# Changing a two-helix minibinder against the organic hydroperoxide resistance regulator

The binder covers a mostly helical surface of the bacterial organic hydroperoxide resistance transcriptional regulator. This surface includes a threonine-bearing helix face, a short loop, a patch of proline and leucine side chains, and a positively charged flank.

Target sequence: MTEEVLQLSAQVCFPLYAASRKITQQYTKYLTPLDLTYPQYLVLLVLWEEGTLMVNAIGERLYLDSGTLTPLLKRMETKELLTRIRCKEDERVMWITLTEKGKQLEEKAKEIPLQLKETIPLSTQEFETLKTLTYKILNQEQITK

Starting binder, 80 residues: QSLREIIREIAIQRLNRIADQLEEIQKDVMGQIREIEARHHHHHHLSREEEERLRALRRLALIINQAITDIEEIIIILRQ

Backbone model:
């Protein structure tokens, strides 16, 4: 008999990984017509909510470092979704702001969360509990800085 | 700078170049899709050949989008 702690049913990391992939793969059918990848869509969600931000502020919202974001943002700039503006007063500061194309995508994207919620077989309370638990895990990593 | 860090940086640079190239291909694919969709919007019926081409282009666009997504996620992992 396999030790209970080593049984697949006792693991929490695997189902979280598998569920995350299953959910993010559902985004592909809704994001492809908009010419967006899922990480690009996450950046837009932050910018639609908060407007112009520094790169590191976007990273804090997405749990990503600036080195990871820089190439992603460059691709989004090439796609004319945003512009990157280096601060004249402090060259370490890079501002990210939406183009008109990037702003207009918000209207087209607003139905995506609703469509995806209908595909997830969770009650509203279960969904809120899941969000609370996953952010509890994420905020532990945030605290260690 | 360790040899391991240098190799990782080279891999990330190459992965970003591949993602950039896939974006260029996707731009062409999406452009072709939009051209066919524009003809339908003007109340022209698509031929069977045009319908089959649109279906193939949409499938290709999905595959390319997923490939770029996967590359972007790999880069995230490599920088952690």
């Amino acid at each position: 008999m396999t030790e209970e702690v080593l049984q697949l049913s006792a693991q929490v990391c695997f189902p979280l990984y598998a569920a995350s992939r299953k959910i993010t793969q559902q985004y592909t059918k809704y994001l492809t017509p908009l010419d967006l990848t899922y990480p690009q869509y996450l950046v837009l969600l932050v910018l639609w909510e908060e407007g112009t931000l520094m790169v590191n502020a976007i990273g804090e919202r997405l749990y990503l470092d600036s080195g990871t974001l820089t190439p992603l943002l460059k691709r989004m700039e090439t796609k004319e979704l945003l512009t990157r503006i280096r601060c004249k007063e402090d060259e370490r500061v890079m501002w990210i702001t939406l183009t008109e194309k990037g702003k207009q995508l918000e209207e087209k994207a607003k139905e995506i969360p609703l469509q995806l919620k209908e595909t997830i077989p969770l009650s509203t309370q279960e969904f809120e509990t899941l969000k609370t638990l996953t952010y509890k895990i994420l905020n532990q990593e945030q605290i260690t800085k | 700078q360790s040899l391991r860090e240098i190799i990782r940086e080279i891999a990330i640079q190459r992965l970003n170049r591949i993602a950039d190239q896939l974006e260029e291909i996707q731009k062409d694919v999406m452009g072709q899709i939009r051209e066919i969709e524009a003809r339908h919007h003007h109340h022209h019926h698509l031929s069977r050949e045009e319908e089959e081409r649109l279906r193939a282009l949409r499938r290709l666009a999905l595959i390319i989008n997923q490939a770029i997504t996967d590359i972007e996620e790999i880069i995230i992992i490599l920088r952690q």

All structures here are computed, and every effect reflects a prediction model's assessment of the interface, not a measurement. Each trial changes the incumbent, meaning the best design so far, and is compared with it.

## Trial 1: D20K/N65Y/E72H

With D20K/N65Y/E72H, predicted affinity is much lower, and the starting design stays. In that design, D20 on binder helix 1 and E72 on helix 2 both form salt bridges with target R75. E72 also hydrogen-bonds to target T37 and Q40, while binder N65 bonds to the backbone of target L36.

The variant cannot be placed reliably, so its contacts are unknown. Removing both acids around an arginine and adding a lysine is a plausible problem, but the changes are not separated.

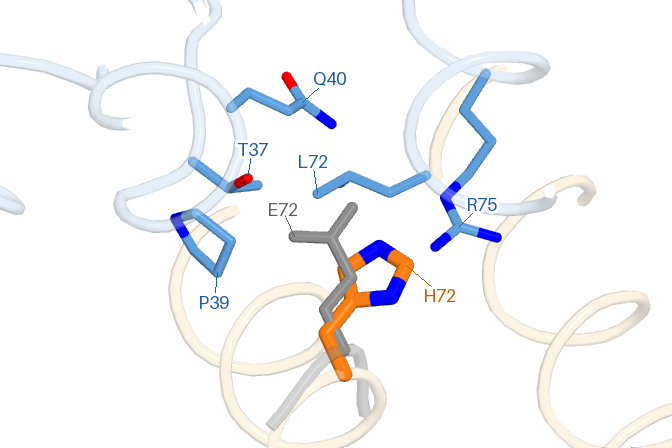
E72H, laid onto the earlier design's pose near target T37, Q40 and R75, with the old side chain gray, the new one orange and target residues blue. Dashes in these pictures mark polar contacts in a single prediction; the text follows the consensus of the predictions, so the two can differ.

## Trial 2: T69Q

T69Q is expected to give a stronger binder and becomes the incumbent. The threonine on helix 2 only grazes target T37, Y38 and P39. Glutamine rests against all three and hydrogen-bonds to the Y38 backbone, probably because its longer side chain carries a polar group far enough to reach. Binder N65 and Q66 also gain hydrogen bonds to target T32 and Q25, respectively, while binder R79 loses one to target G67.

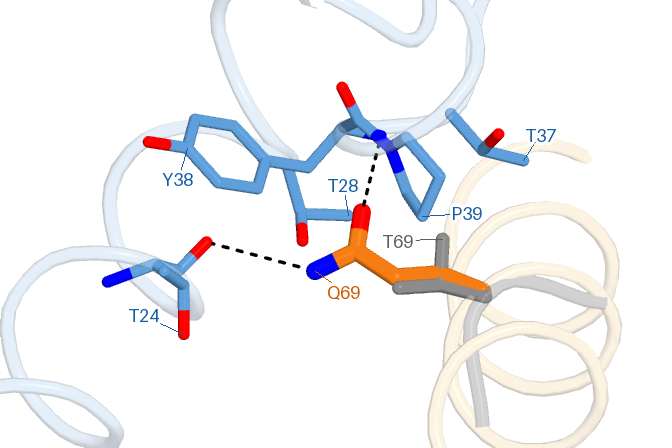
T69Q beside target T37, Y38 and P39.

## Trial 3: I76E

Predicted affinity falls sharply with I76E, which is discarded. The isoleucine on helix 2 sits against target L64 and T68, and the glutamate variant has no trustworthy modelled arrangement. The likely cost is putting a charge, which prefers water, where a hydrophobic side chain covers the target.

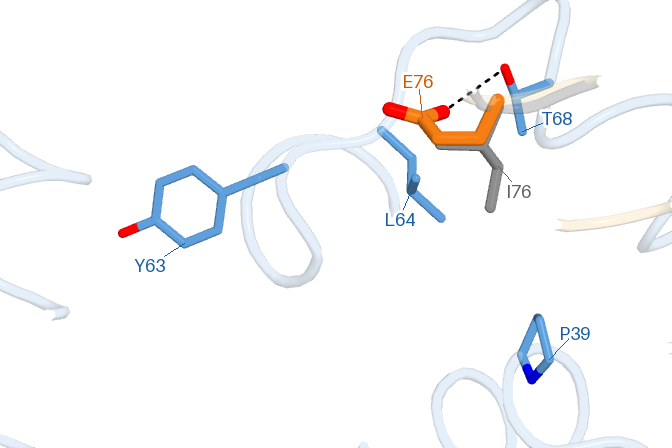
I76E with target P39, Y63, L64 and T68.

## Trial 4: A61Y/I75S/R79Q

A61Y/I75S/R79Q is expected to be a much weaker binder, so the incumbent stays. On helix 2, Y61 adds a hydrogen bond to target D35, and S75, like the isoleucine, hardly reaches target T68. Binder R79 lies against target G67 and T68, whereas Q79 hydrogen-bonds to T68 and the backbone of target Y63 and D65.

These added bonds do not explain the drop. Binder E23 does lose its bond to target Q40, but no single change can be blamed.

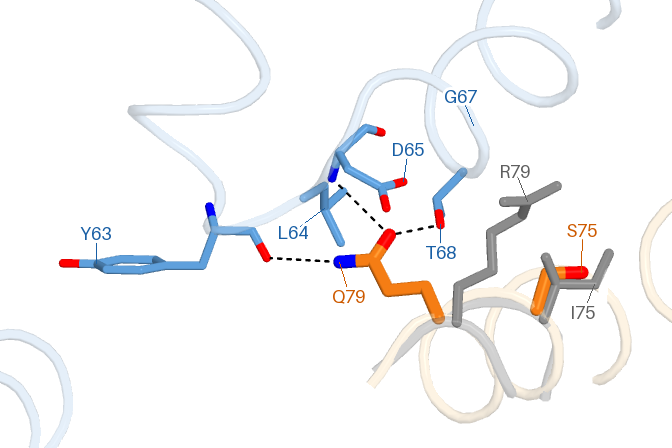
R79Q and I75S near target Y63, D65, G67 and T68.

## Trial 5: E23L/L60K/L62M

E23L/L60K/L62M leaves predicted affinity about the same and is not kept. On helix 1, E23L gives up a salt bridge with target K79 and a hydrogen bond to target Q40. In exchange, it removes a negative charge near target D35 and lies along target R75, T78 and K79. On helix 2, M62 extends leucine's contact with target T28 to K29 and T32, while position 60 makes no lasting contact. Gains and losses may cancel.

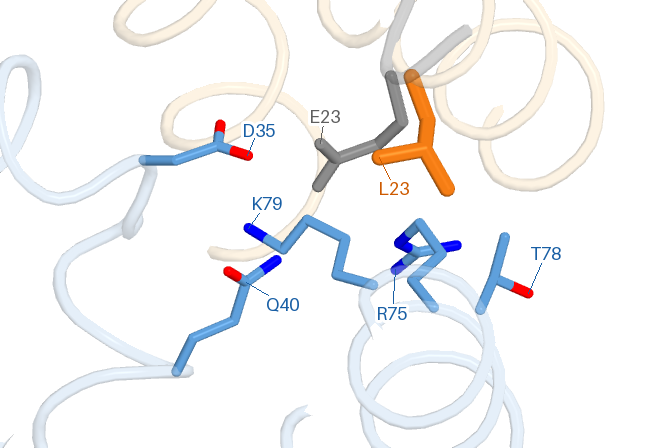
E23L among target D35, Q40, R75, T78 and K79.

## Trial 6: Q26M/L62Q/E73F

Predicted affinity is essentially unchanged by Q26M/L62Q/E73F, and the incumbent remains. Binder position 26 stays at the fringe, near target T32 and D35. Q62 keeps the contact with target T28 and adds a hydrogen bond to T32. F73 settles against target Y38 and P39, which glutamate only brushes, but binder Q69 loses its own P39 contact. The ring may partly replace existing packing.

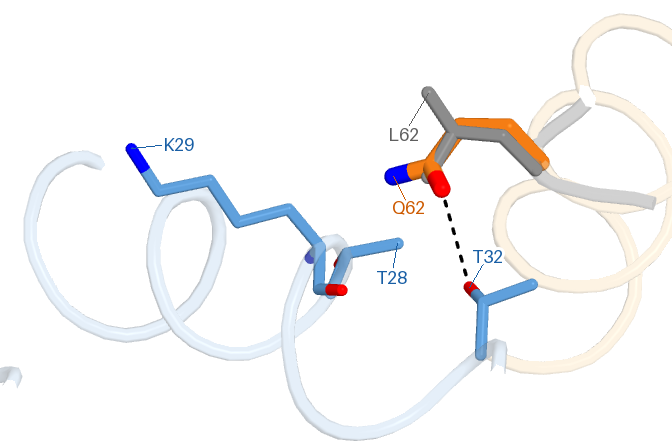
L62Q facing target T28, K29 and T32.

## Trial 7: A61L/Q69S/R79Q

A61L/Q69S/R79Q gives much lower predicted affinity and is dropped. Binder S69 still meets target T37 but loses Y38 and P39, including the backbone hydrogen bond, which fits the idea that reach matters here. L61 gains contact with target T32, and Q79 bonds to the backbone of target G67. On helix 1, however, N16 and A19 lose their hold on target R75, so the damage may have several sources.

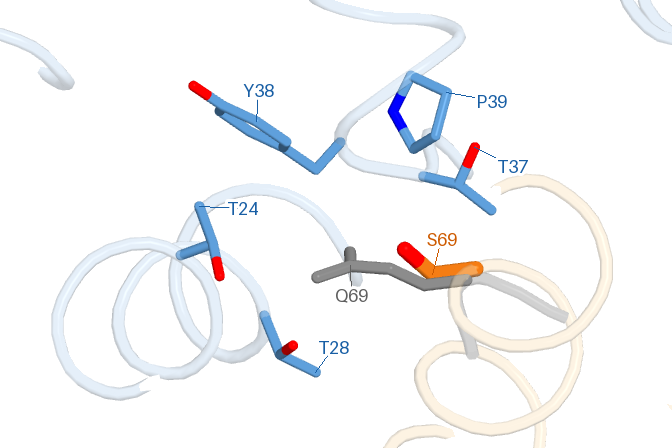
Q69S beside target T37, Y38 and P39.

## Trial 8: E35G/E73M/I75V

Predicted affinity is higher with E35G/E73M/I75V, and all three carry forward. Binder M73 now lies against target P39, while binder Q69 loses that contact. V75 gives up a marginal touch on target T68, and binder position 35 has no stable contact before or after. A flexible, nonpolar methionine should suit a proline ring, but phenylalanine also reaches it in trial 6 without a net gain, so the credit is uncertain.

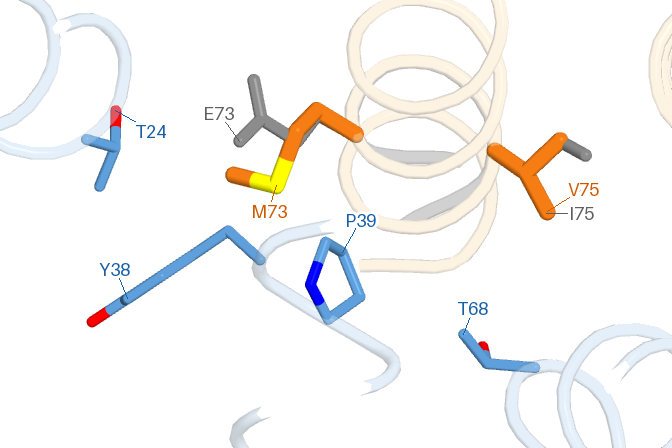
E73M and I75V with target Y38, P39 and T68.

## Trial 9: E72Y/I76L/R79Q

A far weaker binder is expected from E72Y/I76L/R79Q, which is set aside. No dependable placement emerges for it. Tyrosine cannot reproduce binder E72's salt bridge to target R75, and may be too bulky for its place among target T37, P39 and L72. The other changes alter side chains that cover target L64, G67 and T68, and could also contribute.

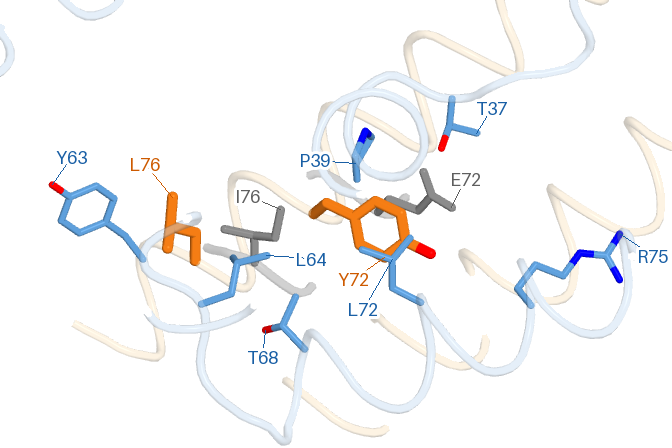
E72Y and I76L near target T37, P39, L64, T68 and R75.

## Trial 10: D28P/L60K/L62M

D28P/L60K/L62M raises predicted affinity and becomes the incumbent. Binder M62 again spreads across target T28, K29 and T32, while binder positions 28 and 60 make no persistent contact. Binder R34 gains a hydrogen bond to the backbone of target P33.

L60K/L62M brings no net gain in trial 5, so context seems to matter. Proline can bend a helix and might reposition this part of helix 1, but it is not tested alone.

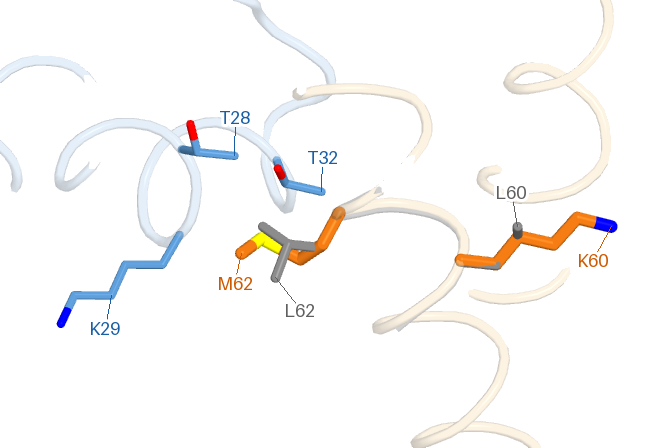
L62M and L60K with target T28, K29 and T32.

## Trial 11: E23S/M30N/M73Y

With E23S/M30N/M73Y, predicted affinity is far lower, and none is kept. Binder S23 loses the links to target Q40 and K79 and scarcely reaches R75. N30 swaps packing against target D35 for a hydrogen bond. Y73 keeps contact with target P39, although binder Q69 and E72 lose some packing. Compared with leucine in trial 5, serine offers little to replace glutamate's interactions, which may account for part of the loss.

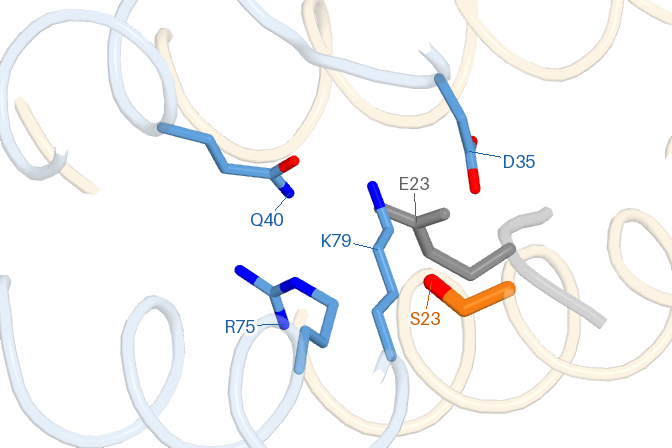
E23S among target D35, Q40, R75 and K79.

## Trial 12: A19E/I68T/I76W

A19E/I68T/I76W is expected to bind much more weakly, leaving the incumbent in place. Binder E19 adds a salt bridge to target R75, binder T68 retains contact with target T37, and W76 reaches target L42 as well as P39, L64 and T68. Meanwhile, binder D20 and E23 lose packing on the target's basic flank. Tryptophan's bulk or the extra acid may shift how the helices sit.

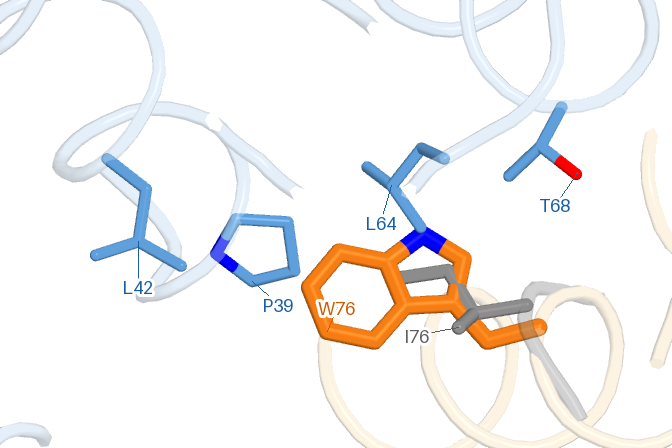
I76W with target P39, L42, L64 and T68.

## Trial 13: N65Y

N65Y alone makes predicted affinity much lower and is rejected. The asparagine on helix 2 hydrogen-bonds to target T32 and the L36 backbone. Tyrosine loses both bonds, though it still touches T32 and bonds to target D35. A compact amide apparently fits the entrance to this loop much better than a large ring. This change may also contribute to the result of trial 1.

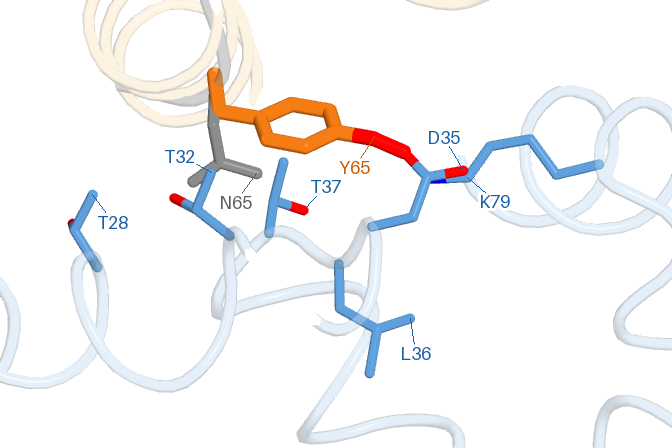
N65Y beside target T32, D35 and L36.

## Trial 14: M73W

M73W is expected to be a weaker binder, so methionine stays. Tryptophan keeps the contact with target P39 and adds Y38, so the contacts alone do not explain the decline. Its large, rigid ring may be harder to accommodate.

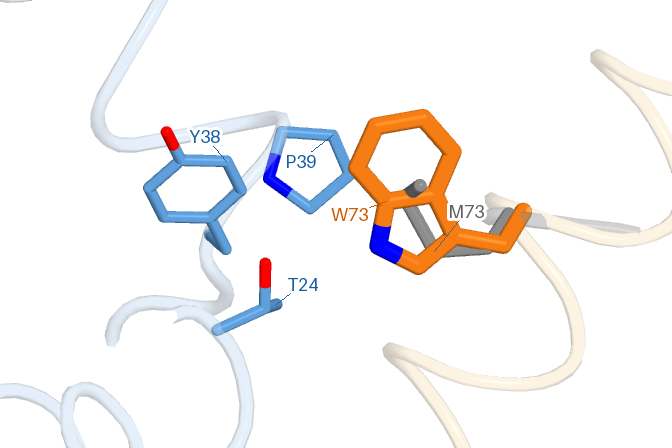
M73W near target T24, Y38 and P39.

## Trial 15: I36L/E50D/M62A

Predicted affinity holds roughly level with I36L/E50D/M62A, which is not adopted. Binder positions 36 and 50 make no regular target contact. A62 loses nearly all of methionine's contact with target T28, K29 and T32, while binder Q66 gains a hydrogen bond to target Q25. The packing at position 62 therefore seems dispensable or easily compensated.

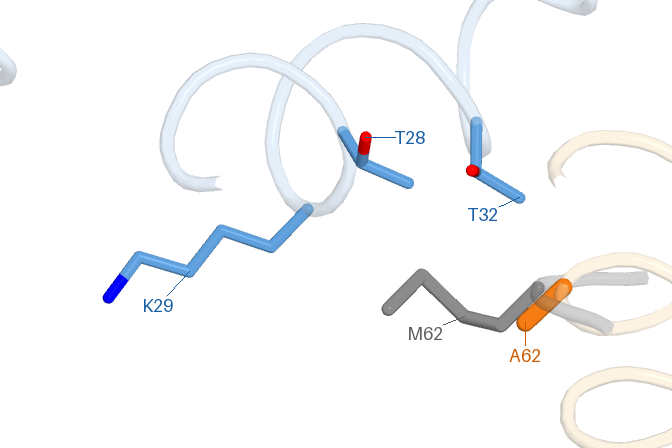
M62A facing target T28, K29 and T32.

## Trial 16: I18R/D20N/Q26M

I18R/D20N/Q26M, all on helix 1, has higher predicted affinity and is kept. N20 still lies against target R75, with a hydrogen bond replacing the salt bridge. R18 makes no sustained contact, and M26 only skims target T32 and D35. Because binder E72 already pairs with R75, a neutral partner may suffice at position 20, but the source of the gain is unresolved.

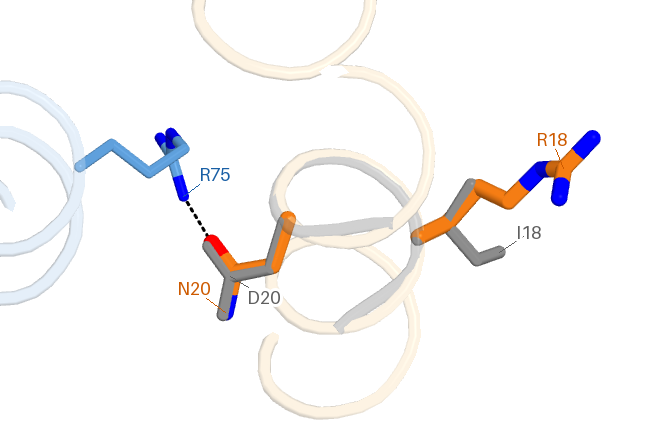
D20N and I18R with target R75.

## The resulting design

The best design overall comes from trial 16, with predicted affinity far higher than at the start. It carries I18R/D20N/Q26M/D28P/E35G/L60K/L62M/T69Q/E73M/I75V.

Final sequence: QSLREIIREIAIQRLNRRANQLEEIMKPVMGQIRGIEARHHHHHHLSREEEERLRALRRKAMIINQAIQDIEMIVIILRQ

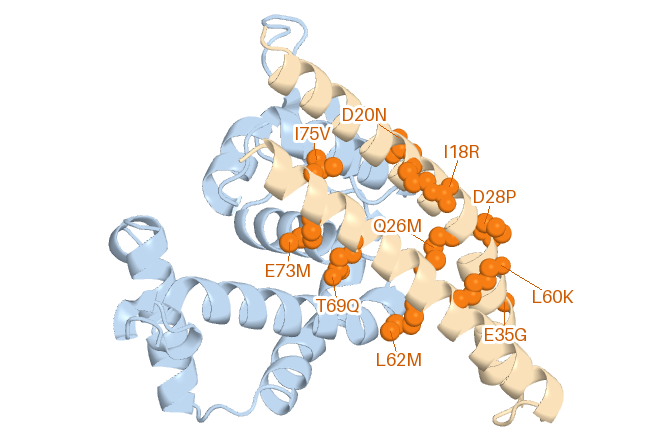
The whole final complex, with the target pale blue, the binder pale orange and side chains that differ from the start as orange spheres.

## What this target wants from a binder

The predictions favor amides that reach the target's backbone, next to a moderately sized hydrophobic contact. Single changes give the clearest evidence: binder N65 bonds to target L36, binder Q69 bonds to target Y38, and binder I76 covers target P39, L64 and T68. At binder position 73, methionine is preferred to tryptophan.

Grouped changes suggest keeping binder E72 for target T37, Q40 and R75, with asparagine or aspartate at position 20 also meeting R75. Binder position 23 appears to need enough length to reach target K79. Binder R79 is worth retaining, since every variant with glutamine there fares much worse, although always alongside other changes. Position 62 looks tolerant.

The predictions argue against tyrosine at binder position 65 and an acid at 76. Less certainly, they disfavor rings at 72, tryptophan at 76 and serine at 23 or 69. Extra contacts from a larger side chain do not by themselves mean higher predicted affinity.